User: What is the target, and where does the binder sit?

Expert: It is a PD(D/E)XK endonuclease domain-containing protein from Actinomycetota. The 68-residue minibinder covers a largely hydrophobic helical surface and neighboring strands and loops. All structures and binding effects here are computed predictions, not measurements.

User: Here are the sequences.

Target: MQMAGLTTESRFDSANLRRAGSMLAAGWFALEGNQVSWPLEPCRYDLLVGGLGGIRRVQVKTTTVRVGSTWKVYLSTTSGGRTIYTPDEIDEFFVIDGDLNYYRIPIQAVEGVQAIHLGGYERFRLRKD

Starting binder: ERFRPADFSLEALLRSPDYQEFARVADRGLSARQLYDRFRGEFSREDLYLFIGVYQQQAQRAARRPLQ

Here is the predicted structure of the unmutated complex.
């Protein structure tokens, strides 16, 4: 079986991107020289990322919902009700859009926000090798 | 939205020839950067992010088991 994310110009559909998201993020962080751990469940964040600034609690979000020239992504939970994350729970979102652009968005930049359009958050977009 | 159990499966990835080739080299103790550089001509960037992430997750799971 050929997995959707294993081709040279790979594109994920919605379900594949959602399932692969934390592992893609972990790969990116590892290449940046960070240590990455998966917390024991249940947990409000997907990854613990260790680096020079200490340990960060990272929630991974993915989107394939295009709105105009940008992507809409929900930053609320998808299980246990629709709740908004707080700074007490996580430090940042790692966001992956349908074109496989990655973003690191501090919780402080989106505190209290249920959804965003990534076009307004280009300052947080990551460069990839 | 597609809901196919086989579209992405960690178990299927772990059995895939591409991942198994990656993992055999990674078992030598290479860094993420060394693995990326070794395979950048064979796998896409996104596949390499995925393989690196999965390899690290599997190593963490093995370290948490009570029997080695």
């Amino acid at each position: 079986m050929q997995m959707a994310g294993l081709t040279t110009e790979s594109r994920f559909d919605s379900a594949n991107l959602r399932r692969a998201g934390s592992m893609l993020a972990a790969g990116w962080f590892a290449l940046e020289g960070n240590q990455v751990s998966w917390p024991l469940e249940p947990c409000r964040y997907d990854l613990l990322v260790g680096g020079l600034g200490g340990i960060r609690r990272v929630q991974v979000k993915t989107t394939t919902v295009r709105v105009g020239s940008t992507w809409k992504v929900y930053l609320s939970t998808t299980s246990g009700g629709r709740t908004i994350y707080t700074p007490d729970e996580i430090d940042e979102f790692f966001v992956i859009d349908g074109d496989l652009n990655y973003y690191r968005i501090p919780i402080q930049a989106v505190e209290g926000v249920q959804a965003i359009h990534l076009g307004g958050y280009e300052r947080f977009r990551l460069r990839k090798d | 939205e597609r809901f196919r159990p086989a579209d992405f499966s960690l178990e299927a990835l772990l059995r895939s020839p591409d991942y198994q080739e990656f993992a055999r080299v990674a078992d030598r103790g290479l860094s993420a950067r060394q693995l990326y550089d070794r395979f950048r001509g064979e796998f896409s960037r996104e596949d390499l992010y995925l393989f690196i992430g999965v390899y690290q997750q599997q190593a963490q799971r093995a370290a948490r088991r009570p029997l080695q």

Binder Gln60 touches target Ser37 and Trp38, hydrogen-bonding to the latter's backbone. What does Gln60→Tyr do?

Expert: Predicted affinity falls sharply, and no reliable binding arrangement emerges. The rigid ring probably cannot reproduce glutamine's fit and hydrogen bond.

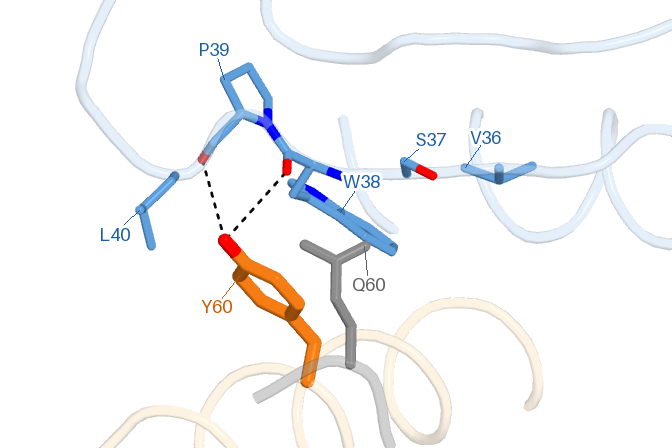
Gln60→Tyr beside target Val36 through Leu40, with the old side chain gray, the new orange and target residues blue. These views use one predicted model apiece and draw its polar contacts as dashes; the text follows the consensus of the predictions, so the two can differ.

User: And Phe51→Val, where the binder makes no lasting target contact?

Expert: It is predicted to be neutral, so the starting design remains the baseline. Valine also stays clear of the target, although binder Leu10 now reaches target Met23.

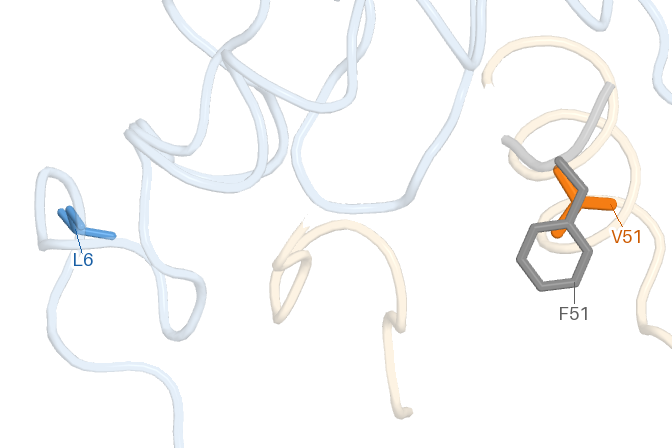
Phe51→Val near target Leu6.

User: Loop residue Phe8 touches target Asn16 and Ala20, with a backbone hydrogen bond to Asn16. What about Phe8→Glu?

Expert: Predicted affinity hardly changes. The binder shifts and glutamate loses those contacts, suggesting they are dispensable here.

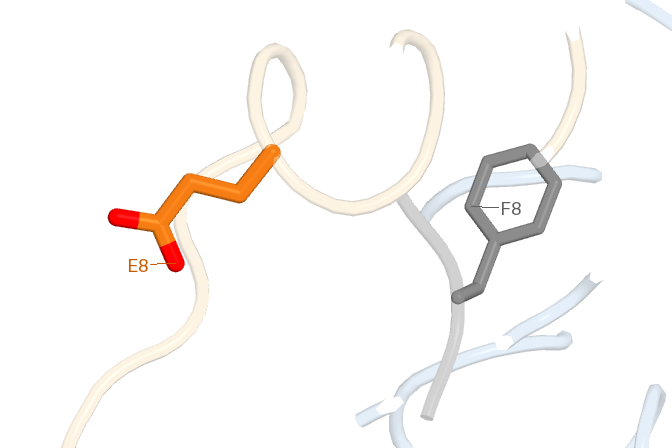
Phe8→Glu, with the old binder overlaid on the new pose.

User: Gln57 rests against target Met23 and Trp38, a helical turn from binder Gln60. How does Gln57→Thr + Gln60→Ile fare?

Expert: The pair is predicted to be strongly deleterious, leaving the binder's placement uncertain. Both replacements are beta-branched and may suit the helix poorly, but their effects cannot be separated.

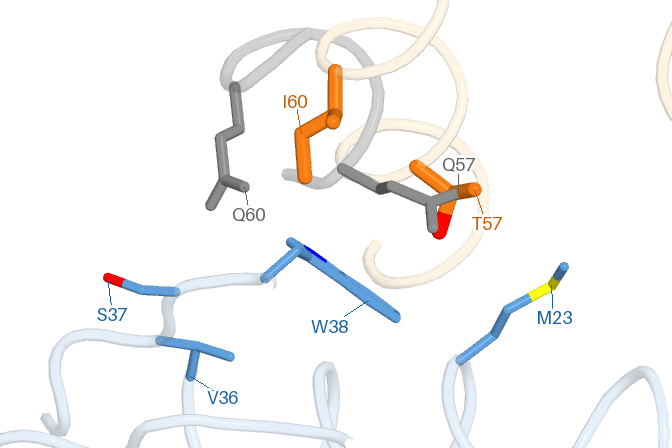
Gln57→Thr + Gln60→Ile near target Met23, Ser37 and Trp38.

User: Ala6 has no stable partner, while Ile52 contacts target Gly27 and Leu31. What about Ala6→Ile + Ile52→His?

Expert: Predicted affinity drops steeply, with no dependable pose. Burying polar histidine against a hydrophobic surface could explain this, though neither mutation is isolated.

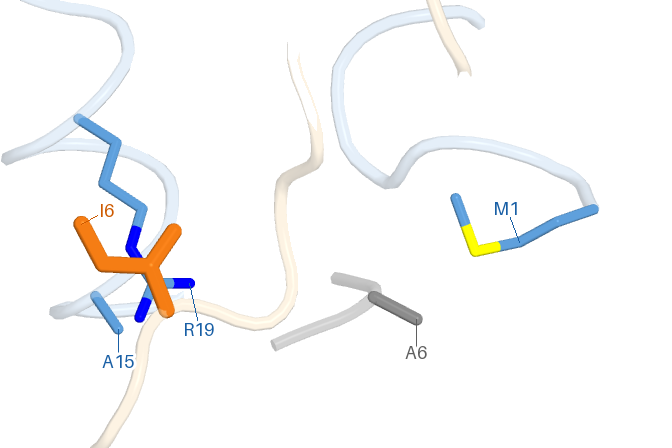
Ala6→Ile overlaid on the earlier pose, near target Met1, Ala15 and Arg19.

User: Tyr36, in the binder's third helix, touches target Leu31 and Asp129. What follows from Tyr36→Val?

Expert: A large fall in predicted affinity. Valine keeps Leu31 but loses Asp129, so tyrosine's reach probably matters.

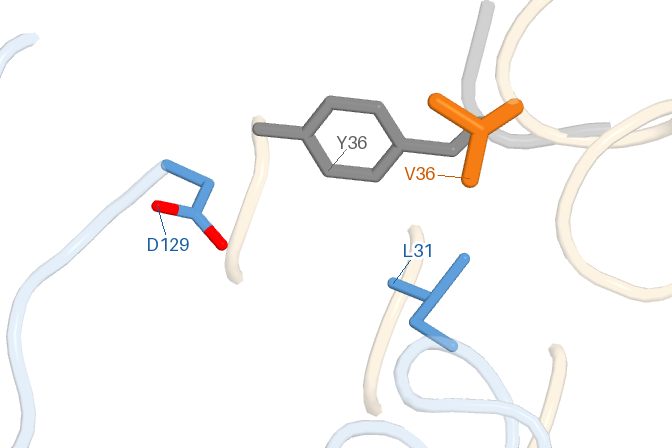
Tyr36→Val beside target Leu31 and Asp129.

User: Loop residue Pro5 only grazes target Arg19. What does Pro5→Leu do?

Expert: Predicted affinity rises, and this variant becomes the baseline. The binder repositions, leucine meets target Phe12, Leu24 and Leu100, and binder Ala6 gains a backbone hydrogen bond to target Asn16. Covering that hydrophobic patch likely helps.

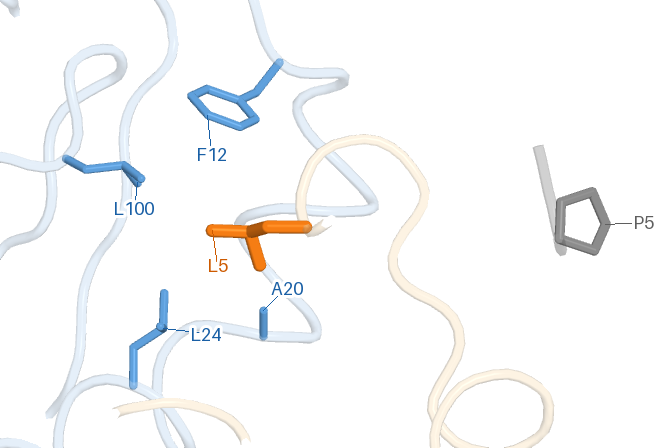
Pro5→Leu near target Phe12, Leu24 and Leu100, with the old binder overlaid on the new pose.

User: Arg40 lacks a steady partner, and Glu46 touches target Leu100. What about Arg40→Asn + Glu46→Ile?

Expert: Together they are predicted to be strongly deleterious. Asn40 remains unengaged and Ile46 still touches Leu100, so the contacts offer little explanation.

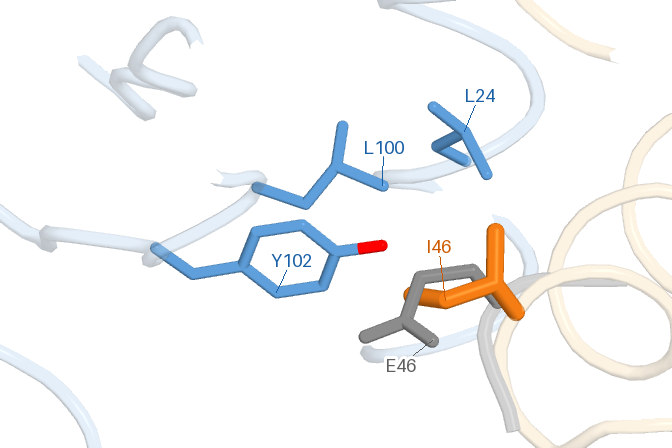
Glu46→Ile near target Leu24, Leu100 and Tyr102.

User: Arg45, in the binder's fourth helix, lies against target Lys128. How does Arg45→Trp fare?

Expert: Predicted affinity falls greatly, even though tryptophan touches both target Leu100 and Lys128. Its rigid bulk may fit poorly.

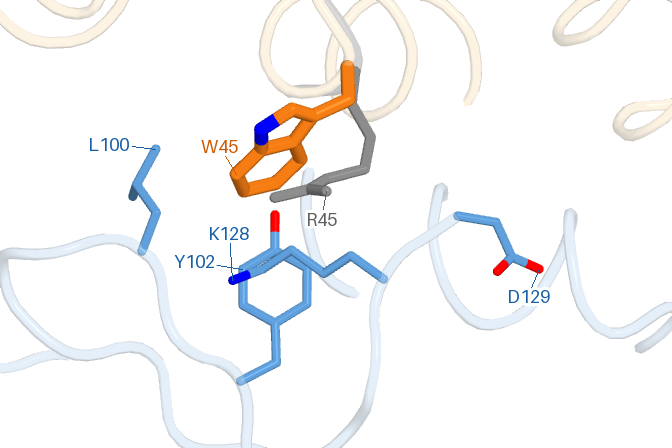
Arg45→Trp near target Leu100 and Lys128.

User: And Arg45→Ser, at that same contact?

Expert: This is predicted to be neutral and is not kept. Serine merely brushes target Asp129, suggesting the position needs neither length nor positive charge.

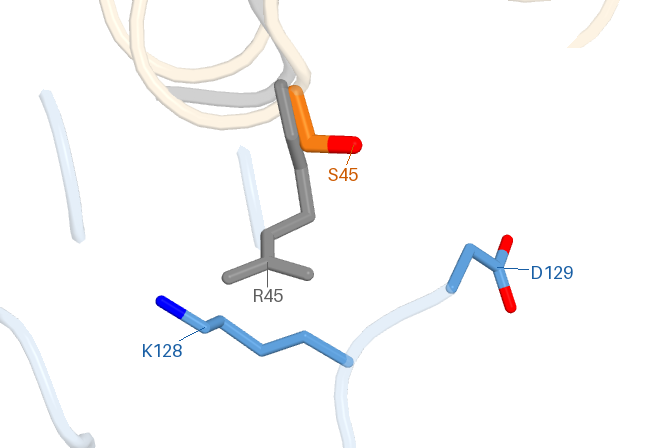
Arg45→Ser beside target Lys128 and Asp129.

User: Asp47 has no persistent target contact in this baseline. What about Asp47→Ile?

Expert: It is predicted to be beneficial and is carried forward. Isoleucine has no steady partner either, so the effect may be indirect. Binder Phe8 replaces Ala6 against target Phe12, while binder Leu5 leaves target Leu24 and Leu100.

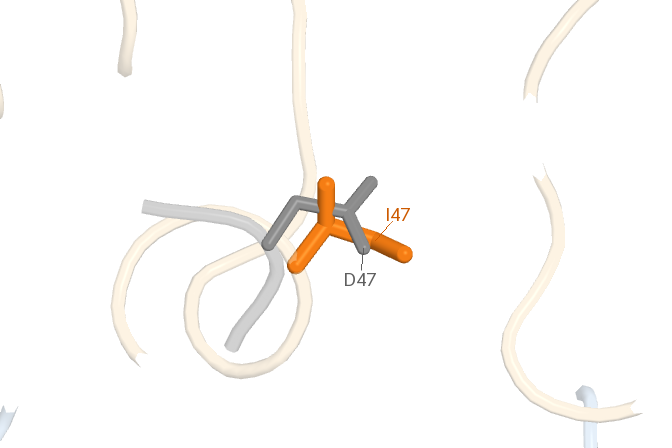
Asp47→Ile on the binder.

User: Glu46 now touches target Leu100 and forms a salt bridge with target Lys128. What does Glu46→Ile do alone?

Expert: Predicted affinity falls. The Leu100 contact survives, but the salt bridge disappears and binder Tyr49 also loses Lys128. The missing charge pairing is a likely cause.

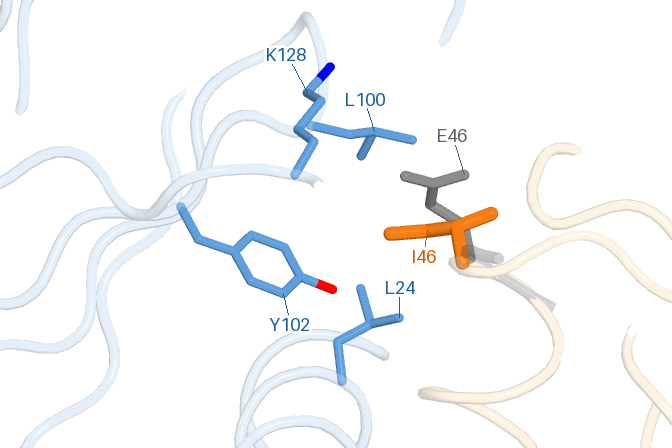
Glu46→Ile near target Leu100, Tyr102 and Lys128.

User: Gly53 skims target Met23, Ala26, Gly27 and Trp38. What about Gly53→Glu?

Expert: Predicted affinity plunges, and the binder finds no convincing placement. There is probably too little room for a long, charged side chain.

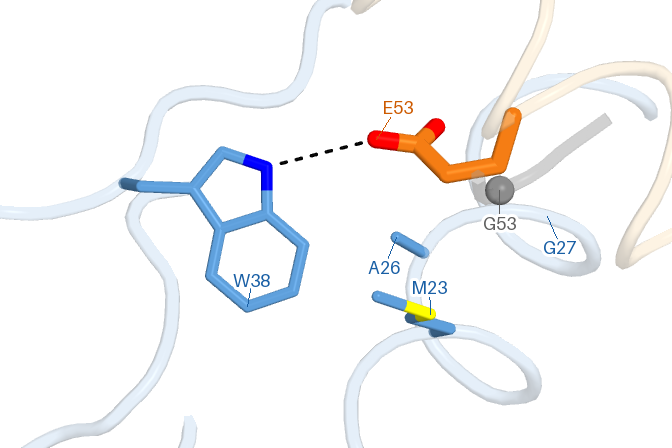
Gly53→Glu among target Met23, Ala26, Gly27 and Trp38.

User: Gln57 currently rests on target Trp38. And Gln57→Asp?

Expert: It is predicted to be strongly deleterious. Aspartate touches target Met23 and Trp38, while binder Arg33 loses its hydrogen bond to target Leu31's backbone. Placing a charge against these hydrophobic residues may be costly.

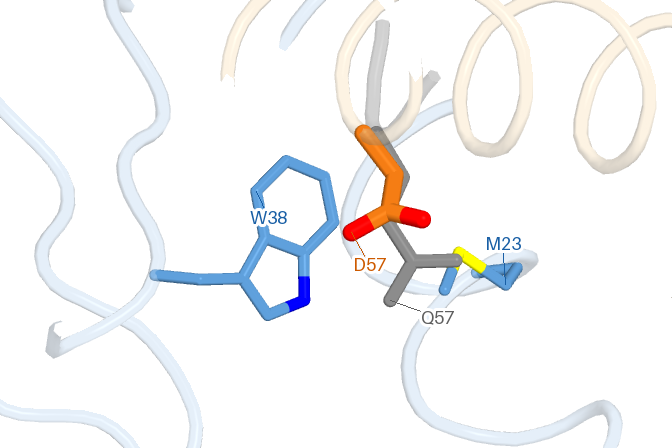
Gln57→Asp beside target Met23 and Trp38.

User: Back at Glu46, beside target Leu100 and Lys128, what does Glu46→Met do?

Expert: Predicted affinity falls sharply. Methionine contacts target Glu9, Leu100 and Tyr102, but the salt bridge goes, and binder Tyr49 again loses Lys128. Extra packing apparently cannot replace the carboxylate.

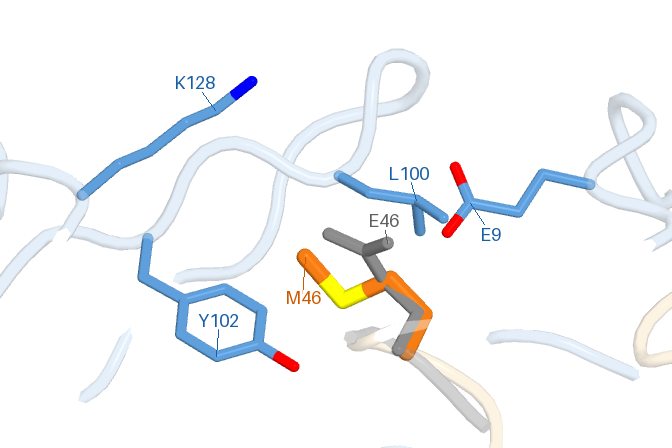
Glu46→Met near target Glu9, Leu100, Tyr102 and Lys128.

User: What about Glu46→Asp + Ala63→Gly, changing that salt-bridging residue and a loop residue without stable contacts?

Expert: Predicted affinity rises, and both mutations enter the baseline. Asp46 keeps Leu100 and the salt bridge, adding a hydrogen bond to target Tyr102. Binder Arg45 and Gln56 gain hydrogen bonds to the target backbone, though some packing elsewhere is lost. The shorter acid may fit better, but Gly63, while still unengaged, could contribute.

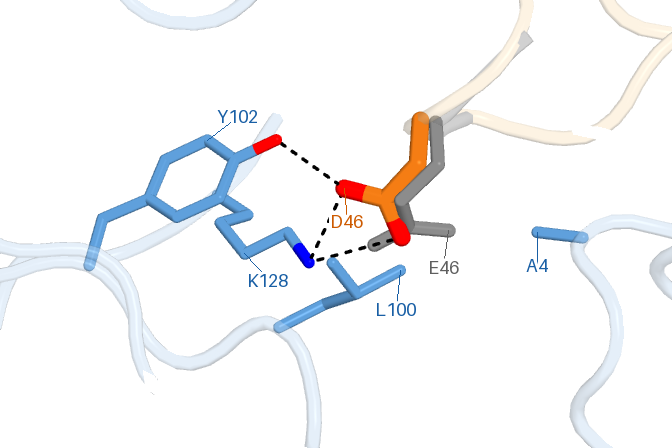
Glu46→Asp near target Leu100, Tyr102 and Lys128.

User: Phe8 now contacts target Arg19, Ala20 and Met23, and Gly53 still skims the surface. How does Phe8→Tyr + Gly53→Ala fare?

Expert: The pair is predicted to be deleterious. Tyr8 makes backbone hydrogen bonds to target Asn16 and Arg19 but loses Met23. Ala53 presses on target Met23 and Ala26, and binder Tyr36 loses target Asp129. The added methyl may crowd the interface, though either mutation could be responsible.

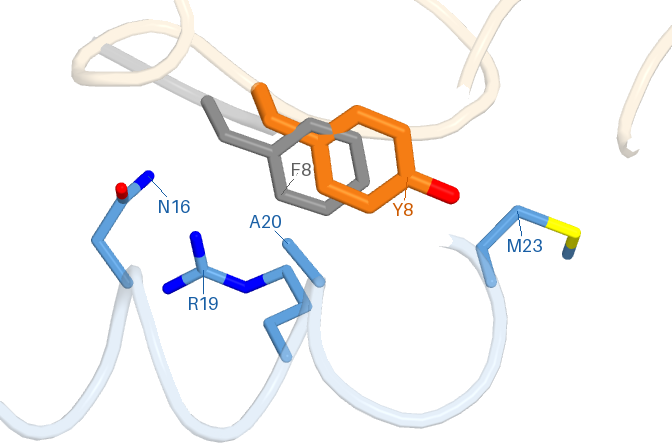
Phe8→Tyr near target Asn16, Arg19, Ala20 and Met23.

User: Asp46 engages target Leu100, Tyr102 and Lys128, while Ile47 has no regular partner. What about Asp46→Glu + Ile47→Glu?

Expert: Predicted affinity declines. Glu46 touches target Leu6 and Leu100 and keeps the salt bridge, but lacks the Tyr102 hydrogen bond. Glu47 just grazes Leu6. The lost bond and the restored charge at 47 could both matter.

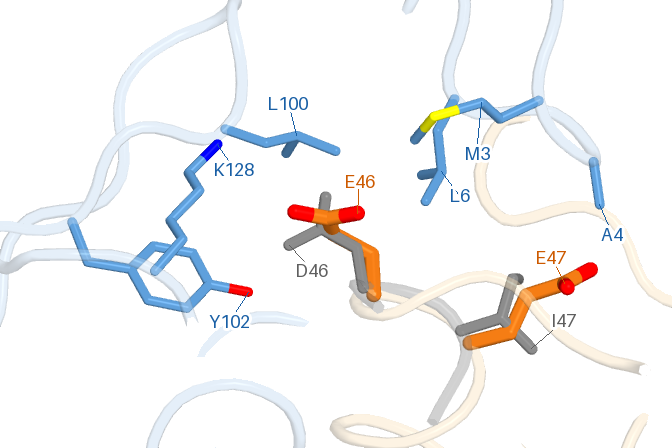
Asp46→Glu + Ile47→Glu near target Leu6, Leu100, Tyr102 and Lys128.

User: Which design comes out best overall?

Expert: The one carrying Pro5→Leu + Glu46→Asp + Asp47→Ile + Ala63→Gly. Its interface is confidently modelled, and its predicted affinity is far above the starting design's.

Final binder: ERFRLADFSLEALLRSPDYQEFARVADRGLSARQLYDRFRGEFSRDILYLFIGVYQQQAQRAGRRPLQ

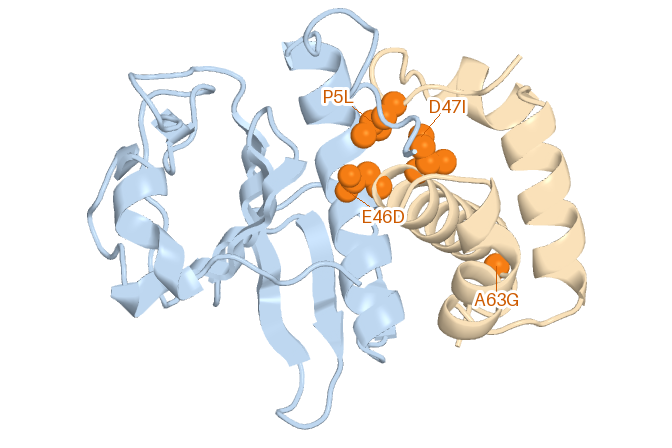
The final complex, with the target pale blue, the binder pale orange and side chains that differ from the start as orange spheres.

User: What does this target want from a binder?

Expert: The predictions favor a close-fitting helix, with binder Tyr49, Leu50, Ile52 and Val54 covering the target's hydrophobic surface from Met23 to Leu31. Around it, they favor leucine at binder position 5 for target Phe12 and Leu100, and tyrosine at 36 to reach target Leu31 and Asp129.

Binder position 46 does best with an acid, apparently aspartate, facing target Lys128 and Tyr102. Isoleucine is preferred to aspartate at 47, and glutamines at 57 and 60 suit target Trp38.

The predictions argue against tryptophan at 45, hydrophobic replacements at 46, aspartate at 57 and tyrosine at 60. They also favor keeping glycine at 53, where the two proteins appear to leave little room for a side chain.